# Fitting an antibody to ribosomal protein bS6

A glutamate sits in the short loop between a helix and a strand of the small ribosomal subunit protein bS6 from Bifidobacterium longum, and both chains of our starting antibody Fv reach for it. Every structure and binding outcome here comes from computation, and none has been measured.

Target sequence: MMSAHKYELMFIADPELDERGLKKLTEQYLELVTKEGGSFDEPDYWGRRKLAYEIAGKTEGNYVVVKYTAEPATSDELDRVLNLNESVIRTKILRKG

Starting Fv: VH: EVQLQESGPSLVKPSQTLSLTCSVTGDSIGIDYWSWIRKFPGNKLEYMGYIDKRGDTIYHPSLKSRISITRDTSKNQHYLQLSSVTTEDTATYYCANLRNNYWGEGTLVTVSA VL: DIVLTQSPATLSVTPGDSVSLSCRASQSVDVFLHWYQQKSHESPRLLIKYTTKLLSGIPSRFSGSGSGTDFTLSINSVETEDFGMYFCQQSLSLPKTFGGGTKLEIK

Backbone model:
């Protein structure tokens, strides 16, 4: 199989989603990583922040940052399904190694 | 403000393809996510599918073999096609952006011989 | 598919009454449960998102509660403009699904 790489995910969620819902959403998507043999560090919840500019009709968002290890195909699928969730305003995945 | 308007034929014969257009007007910059929902006689609502800003789609599993949602960003329109219709497809069809809570007025499509 | 069961199907009340509308999910949807109102010849109108978050412009007599599988929309002192259909909708699992609706009508 393809070798795993280190990634960092940042995503911004709907400001109306409280901390419990944000954790549920985050944990649900990270199950894709562990189900496919990867691992992740404890998610870092940065809280609700003002955006520098309006994104998807929102002026604030809830930020989450997660470092994880996965195969490239798993990381691509994570990005895809996150962007299809209407509670997710923006995603950014950077390969770290 | 964003406005959504459905258009297309109000009567479709069984086995034909139902085709609807959603036209988006107003300040829609950064609002590139579109759903189709239908309401059957008897007030049942069904989420039919969704197209995102990248052109990726998710369809209701029961419709997956018959549904196509597409878009033309230059015209600020998106389209619903539902093939091989039956009388069970008679419904009011809405286009919507659920993230920002925009709904079209809806259009009734009757499937009848 | 997650089935949302709304009860009662019809609720007949006099303006000024306070009412509760129930929505039960066949499996947990956590807080990802939203409430819509739909009046005759109108499009659905979002009242509450994420179980409890009242949208701007919606009267404060509306409130939502619950989590997991059991959810309630409450209307304190029903007004004449409140009569119509009410739907719950879940957004946790695909496909997204709606409840069968509760009709709020004048007694």
């Amino acid at each position: 199989m393809m070798s795993a790489h280190k990634y960092e995910l940042m995503f911004i969620a709907d400001p109306e989603l409280d901390e419990r819902g944000l954790k549920k959403l985050t944990e649900q998507y990270l199950e894709l990583v562990t189900k496919e043999g990867g691992s992740f560090d404890e998610p870092d919840y940065w809280g609700r922040r003002k955006l520098a500019y309006e994104i998807a009709g929102k002026t604030e968002g809830n930020y989450v940052v997660v470092k994880y290890t996965a195969e490239p195909a798993t990381s691509d699928e994570l990005d895809r399904v996150l962007n299809l969730n209407e509670s997710v305003i923006r995603t950014k995945i950077l390969r770290k190694g | 403000e964003v406005q959504l308007q459905e258009s297309g034929p109000s009567l479709v014969k069984p086995s034909q393809t139902l085709s609807l257009t959603c036209s988006v007007t107003g300040d829609s910059i950064g609002i590139d996510y579109w759903s189709w929902i239908r309401k059957f006689p008897g007030n049942k609502l069904e989420y039919m599918g969704y197209i995102d800003k990248r052109g990726d789609t998710i369809y209701h599993p029961s419709l997956k073999s018959r549904i196509s949602i597409t878009r033309d960003t230059s015209k600020n329109q998106h389209y619903l096609q539902l093939s091989s219709v039956t009388t069970e497809d008679t419904a009011t069809y809405y286009c919507a952006n659920l993230r920002n809570n925009y709904w079209g007025e809806g259009t009734l499509v009757t499937v009848s011989a | 598919d997650i089935v949302l069961t709304q009860s009662p199907a019809t609720l007949s009340v006099t303006p000024g009454d306070s009412v509760s509308l129930s929505c039960r999910a066949s499996q947990s949807v956590d807080v990802f449960l939203h409430w819509y109102q739909q009046k005759s010849h109108e499009s659905p109108r979002l009242l509450i998102k994420y179980t409890t978050k009242l949208l701007s412009g919606i009267p404060s007599r509306f409130s939502g509660s619950g989590s997991g599988t059991d959810f309630t929309l409450s209307i304190n002192s029903v007004e004449t403009e409140d009569f119509g259909m009410y739907f719950c909708q879940q957004s946790l699992s695909l496909p997204k699904t709606f409840g069968g609706g509760t009709k709020l009508e004048i007694k």

Numbering runs sequentially along each chain. Binder residues always carry VH or VL, and unprefixed residues belong to the target.

The glutamate is E86, met by VH Y50, VH L98, VH R99 and VL K96. VH CDR-H2 covers the preceding helix around N83 and L84, while VL lies across the D14–L17 loop and the helix beginning near R20. Each mutant is compared with the baseline, the best design so far.

## VL D30T and VL Y50F

With VL D30T and VL Y50F together, predicted affinity falls. The threonine in CDR-L1 still rests against K24 but cannot replace the aspartate's salt bridge to R20. The phenylalanine in CDR-L2 keeps the ring against D14, E16 and L17, without the hydroxyl that bonded to D14 and S87. Either loss could be responsible, and neither edit is kept.

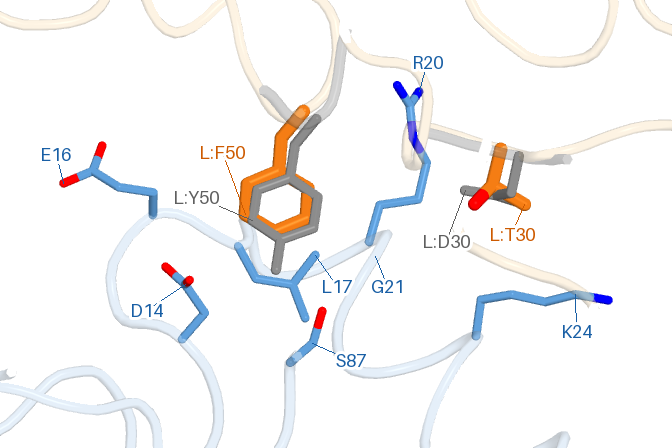
VL D30T and VL Y50F near D14, R20, K24 and S87, with old side chains gray, new ones orange and target residues blue. In every panel, a dashed line is a polar contact in that particular model; only those that persist from model to model count as bonds in the text.

## VH K53Y and VL K96S

Pairing VH K53Y with VL K96S is predicted to boost binding. The CDR-H2 lysine had no stable partner, whereas the tyrosine hydrogen-bonds to N83 and lies against R90, a natural neighbour for an aromatic ring. In CDR-L3, the serine gives up the salt bridge to E86, which picks up a hydrogen bond from VL Q89. This mutant cannot apportion the gain, and both edits enter the baseline.

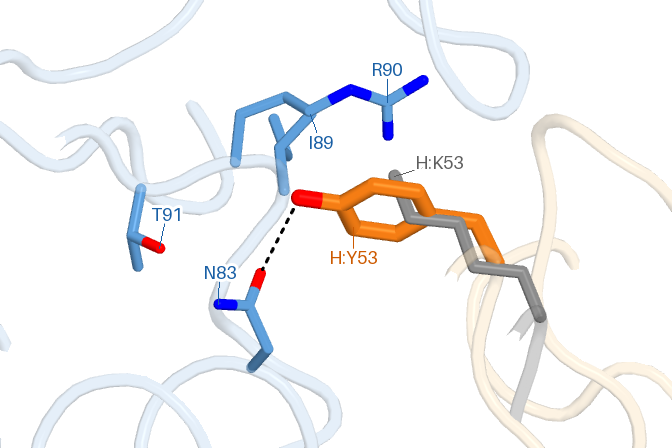
VH K53Y beside N83, I89, R90 and T91.

## VH I31D

VH I31D is predicted to be beneficial. The isoleucine in CDR-H1 made no lasting contact. The aspartate hydrogen-bonds to the backbone of A56, and its own backbone bonds to R90. VH R99 also recovers a bond to the E86 backbone that the previous step had lost. A small polar residue seems to suit this edge, where main-chain groups are available, and the edit is carried forward.

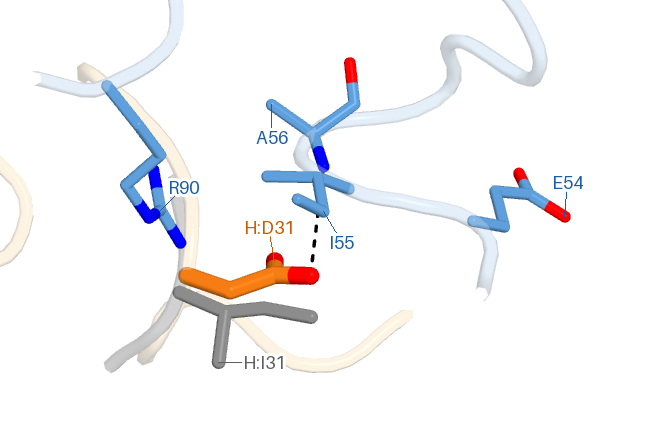
VH I31D with E54, I55, A56 and R90.

## VH Y53K

Restoring the lysine with VH Y53K is predicted to diminish binding. The ring's contacts with N83 and R90 vanish, leaving a positive charge near R90. VH D31 also loses its bonds to A56 and R90, and VH R54 its bond to the R80 backbone. Because VL S96 is still present, this shows that the tyrosine contributes in its own right, and it stays.

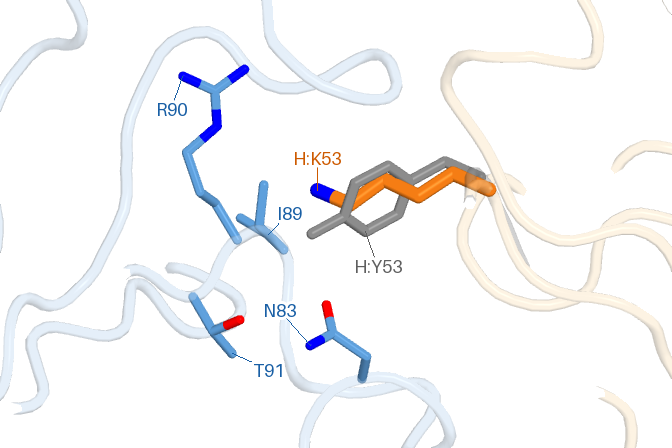
VH Y53K beside N83 and R90.

## VL Y50A

VL Y50A sends predicted affinity sharply down. Alanine can supply neither the ring that covers D14, E16 and L17 nor the hydroxyl. The Fv adopts a different pose, with the alanine against G37, outside the original site. The large side chain apparently helps fix the binding orientation, and the baseline retains it.

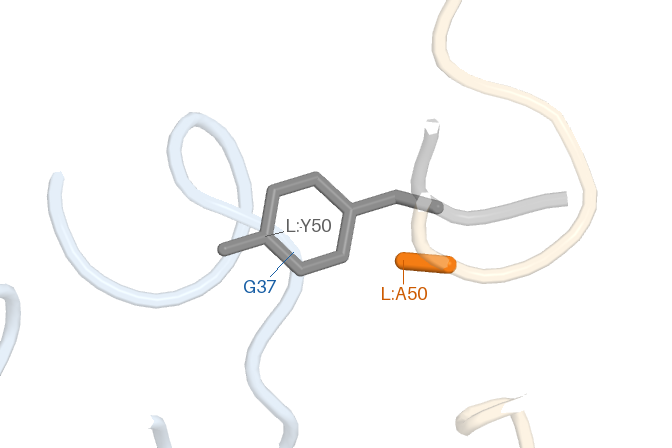
VL Y50A near G37, with the old binder laid onto the new pose.

## VH Y53R

VH Y53R is predicted to be deleterious. Arginine preserves the hydrogen bond to N83 and still lies along R90, but now two positive groups sit together. As with lysine, VH D31 and VH R54 lose hydrogen bonds. Reaching N83 is evidently not enough, and charge repulsion is the likely common problem. The tyrosine remains.

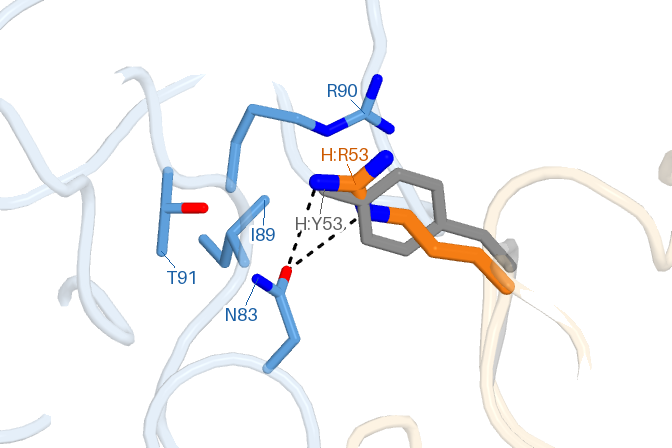
VH Y53R among N83, I89, R90 and T91.

## VL F32V

VL F32V is predicted to be severely damaging. The CDR-L1 phenylalanine spans L17, G21 and L25, a nonpolar patch where the glycine leaves room for a ring. Valine is probably too short to cover it. The mutant yields no reliable binding arrangement, so its contacts cannot be interpreted, and it is dropped.

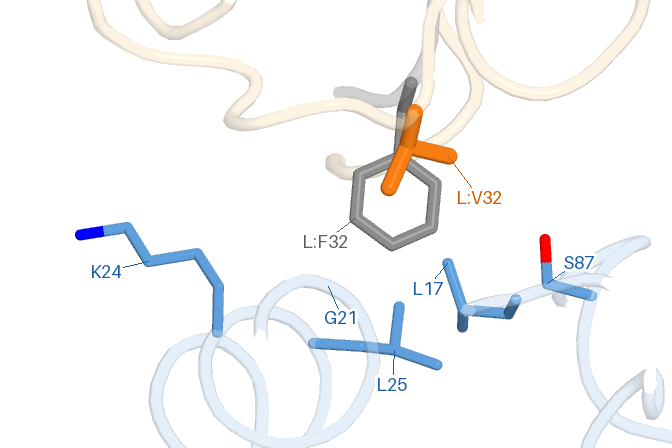
VL F32V with L17, G21, K24 and L25.

## VL F32I

Predicted affinity also falls with VL F32I, though less steeply. Isoleucine reaches L17 and L25 but loses the contact with G21. Hydrophobicity alone seems insufficient: a broad, flat ring probably fits this helix surface better than a branched chain. The baseline keeps phenylalanine.

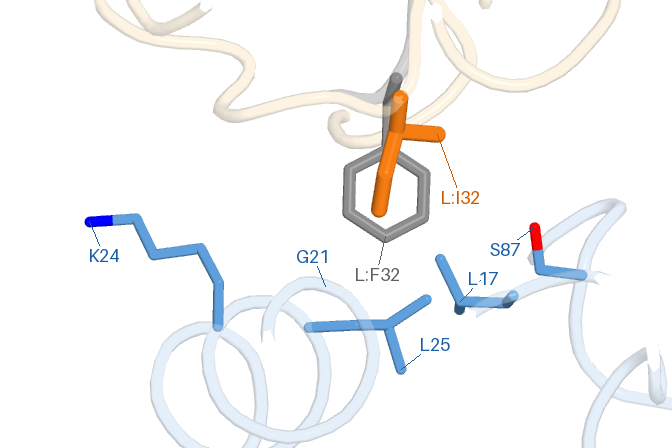
VL F32I facing L17, G21 and L25.

## VH Y33G

With VH Y33G, predicted affinity rises. The CDR-H1 tyrosine was hydrogen-bonded to the backbones of N83 and V88, and glycine makes no persistent contact at all. The gains lie elsewhere: VH S35 and framework VH Y47 now hydrogen-bond to E86, and VH R99 no longer sits near the like-charged R90.

Removing the ring may let the E86 loop settle better against VH. The trade is favorable even though VH Y50 loses a bond to the L84 backbone and VH D27 comes near the acidic E54. Glycine joins the baseline.

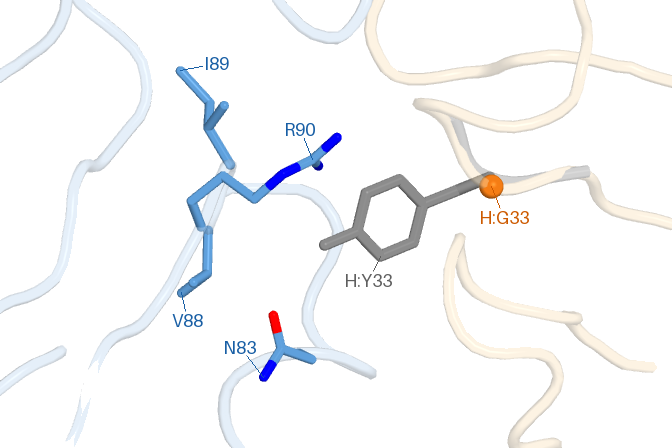
VH Y33G beside N83, V88, I89 and R90.

## VH D32R

VH D32R is predicted to diminish binding. The arginine keeps the aspartate's contact with A56 and adds a hydrogen bond to its backbone. However, neighbouring VH D31 loses its own bond to that backbone, and VH S35 lets go of E86. The long side chain may simply displace better interactions, and it is not adopted.

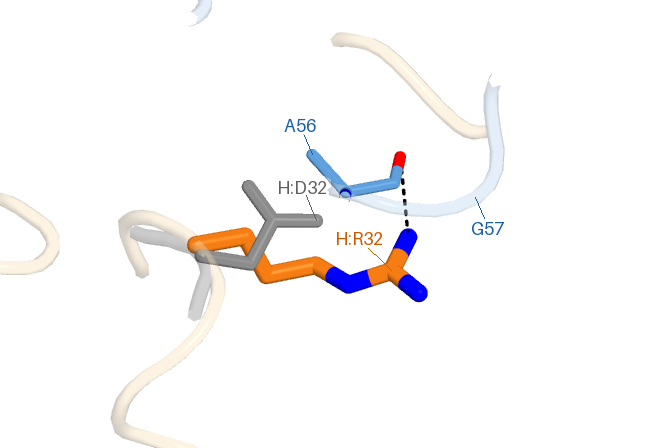
VH D32R next to A56 and G57.

## VL F32V and VL Y50V

Combining VL F32V and VL Y50V is predicted to be deleterious. VL V32 only grazes G21, and VL V50 retains L17 while losing D14, E16 and S87. Much of the coverage provided by the rings is gone, so the baseline stands. The drop is smaller than for VL F32V alone on the earlier baseline, a difference the contacts do not explain.

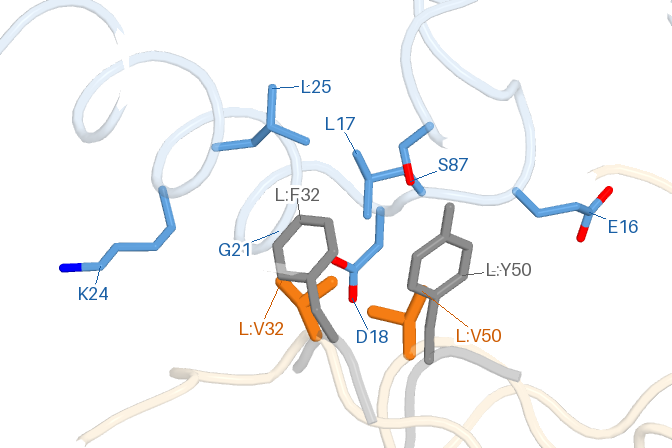
VL F32V and VL Y50V around E16, L17, G21, L25 and S87.

## VH S35N and VH Y53W

Together, VH S35N and VH Y53W are predicted to be neutral. Asparagine maintains the hydrogen bond to E86, while tryptophan reproduces the tyrosine's bond to N83 and its packing against N83 and R90. This fits a preference for an uncharged aromatic beside R90, but offers no advantage, and neither edit is taken up.

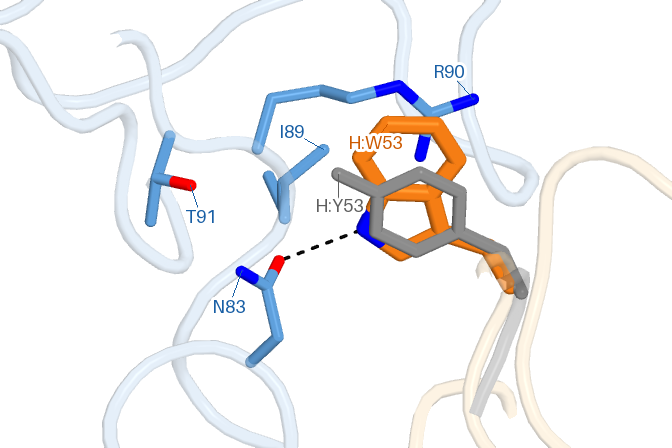
VH Y53W beside N83 and R90.

## VL S93H

VL S93H leaves predicted affinity essentially unchanged. Serine and histidine alike only brush Q28, although neighbouring VL L94 gains a contact with Y29. This CDR-L3 side chain appears peripheral, and the baseline keeps serine.

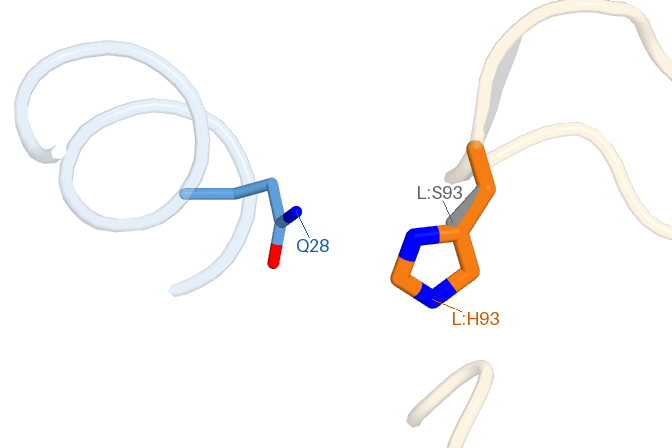
VL S93H near Q28.

## VH D32V and VH L98R

The combination of VH D32V and VH L98R is predicted to be damaging. Valine still touches A56. The CDR-H3 arginine lies against E86 as leucine did and bonds to its backbone, but forms no salt bridge. Meanwhile VH D31 and VH R99 both lose their hold on A56. That disturbance may account for the result, though it cannot be assigned to one edit. Both are left behind.

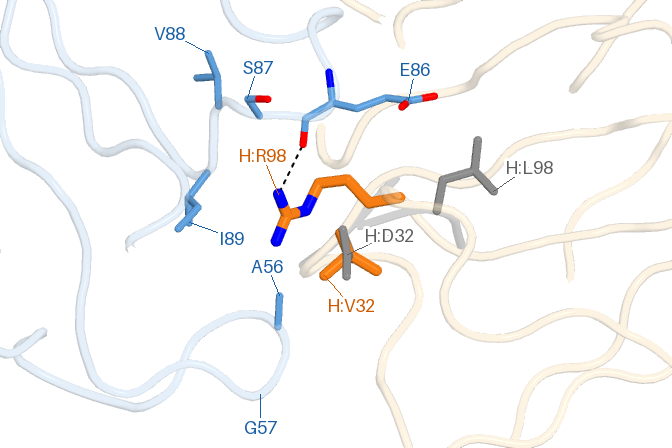
VH D32V and VH L98R with A56, G57 and the E86–I89 segment.

## VH Y50S and VL K49Y

VH Y50S with VL K49Y is predicted to be tolerated, without a gain. The serine abandons the packing on L84 and E86, and the bonds from VH S35 and VH Y47 to E86 disappear. In the VL framework, tyrosine replaces salt bridges to D14 and E16 with a hydrogen bond and packing at E16, and removes a positive charge near K58. VL K53 takes over the ion pair with E16. Gains and losses may cancel, and the baseline is unchanged.

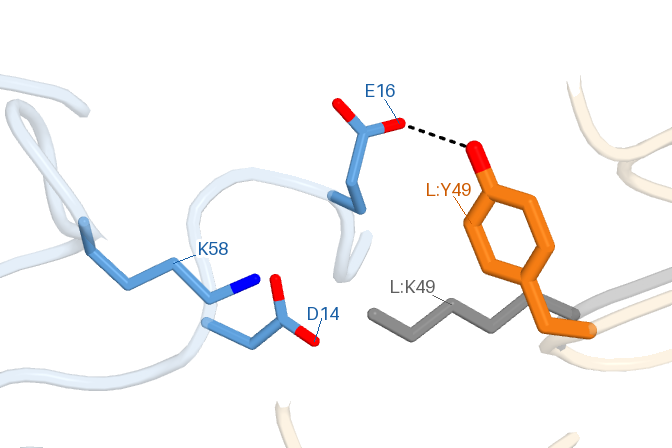
VL K49Y with D14, E16 and K58.

## VL L94M

VL L94M is predicted to be neutral. The CDR-L3 leucine lies against V81, L84 and N85, and methionine keeps the latter residues while exchanging V81 for E86. A flexible nonpolar chain seems to serve about equally well, so leucine stays.

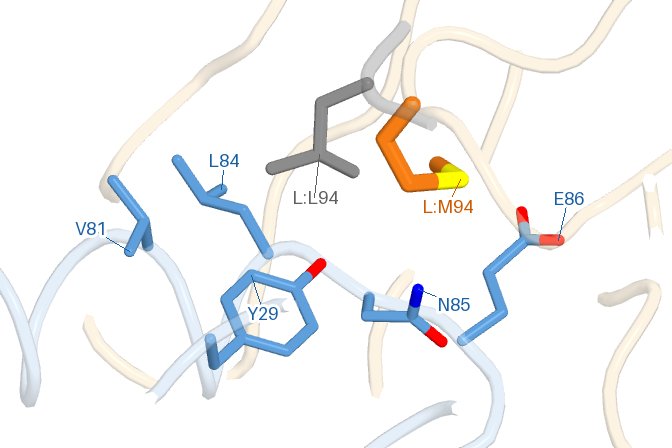
VL L94M among V81, L84, N85 and E86.

## VL Y50F

On its own, VL Y50F barely moves predicted affinity. The hydrogen bonds to D14 and S87 go, while the ring stays against D14, E16 and L17. Set beside the alanine mutant, this suggests that the ring matters more than the hydroxyl. It also points to VL D30T, with its lost R20 salt bridge, as the likelier cost in the first mutant, although the baseline has changed since then. The edit is not retained.

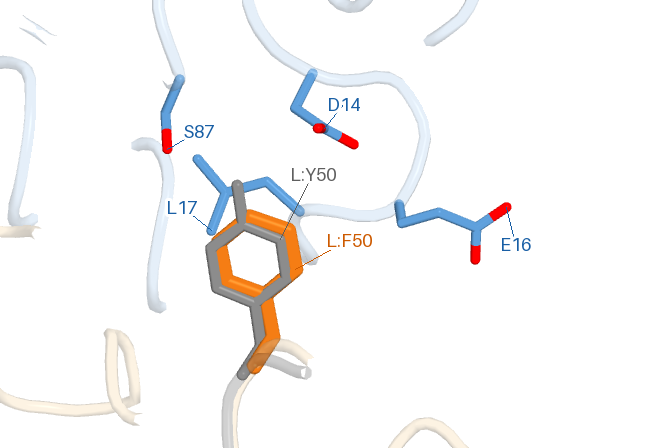
VL Y50F with D14, E16, L17 and S87.

## VL L94F

VL L94F is predicted to be tolerated, with no improvement. The phenylalanine finds no stable contact to replace leucine's packing on V81, L84 and N85, and VL S91 loses its backbone bond to N85. The contacts do not explain why this costs so little, but the position appears permissive. Leucine is kept.

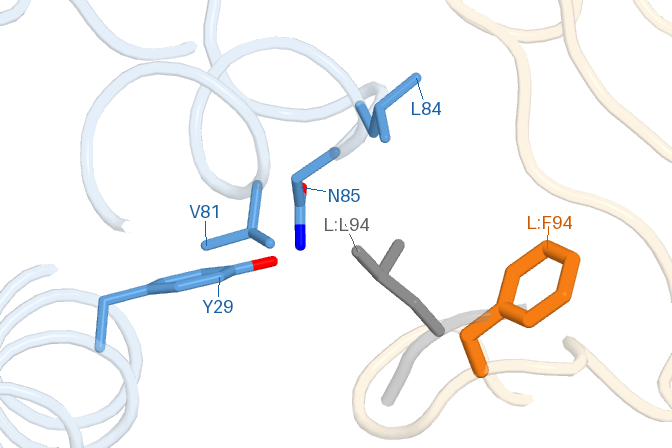
VL L94F near Y29, V81, L84 and N85.

## The resulting Fv

The best design is the baseline established by VH Y33G, which also carries VH I31D, VH K53Y and VL K96S. Its predicted binding is far better than that of the starting Fv, and its interface is modelled with confidence.

Final sequence: VH: EVQLQESGPSLVKPSQTLSLTCSVTGDSIGDDGWSWIRKFPGNKLEYMGYIDYRGDTIYHPSLKSRISITRDTSKNQHYLQLSSVTTEDTATYYCANLRNNYWGEGTLVTVSA VL: DIVLTQSPATLSVTPGDSVSLSCRASQSVDVFLHWYQQKSHESPRLLIKYTTKLLSGIPSRFSGSGSGTDFTLSINSVETEDFGMYFCQQSLSLPSTFGGGTKLEIK

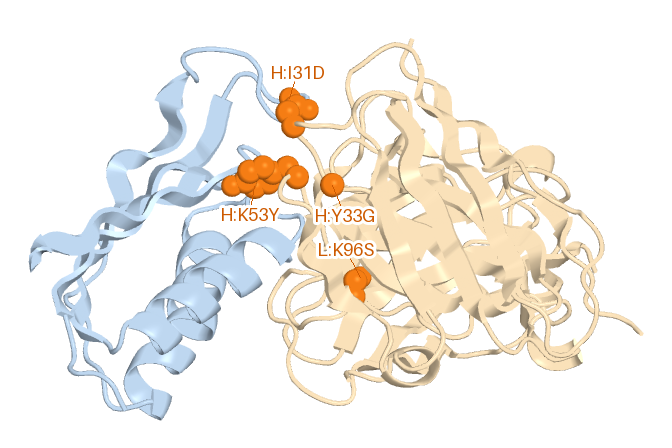
The final complex, with the target pale blue, the binder pale orange and side chains that differ from the start as orange spheres.

## What bS6 wants from a binder

The predictions favor aromatic rings at three positions. VL 32 does best with phenylalanine across L17, G21 and L25. VL 50 accepts tyrosine or phenylalanine over the D14–L17 loop. VH 53 prefers tyrosine against N83 and R90, with tryptophan tolerated in the one pairing tried.

In CDR-H1, they favor aspartate at VH 31 to engage the A56 backbone, and glycine over tyrosine at VH 33. In the best design E86 is held by neutral donors, VH S35 and VH Y47, with no salt bridge, although VL K96S is never tested alone. The aspartate at VL 30 is probably worth keeping opposite R20, while VL 93 and VL 94 allow some variation.

The changes to avoid, by these predictions, are shrinking the VL rings to aliphatic side chains, placing a positive charge at VH 53 beside R90, and putting arginine at VH 32. Every mutant that breaks the bond from VH D31 to A56 is predicted to bind less well, so a new contact should be judged together with what it does to its neighbours.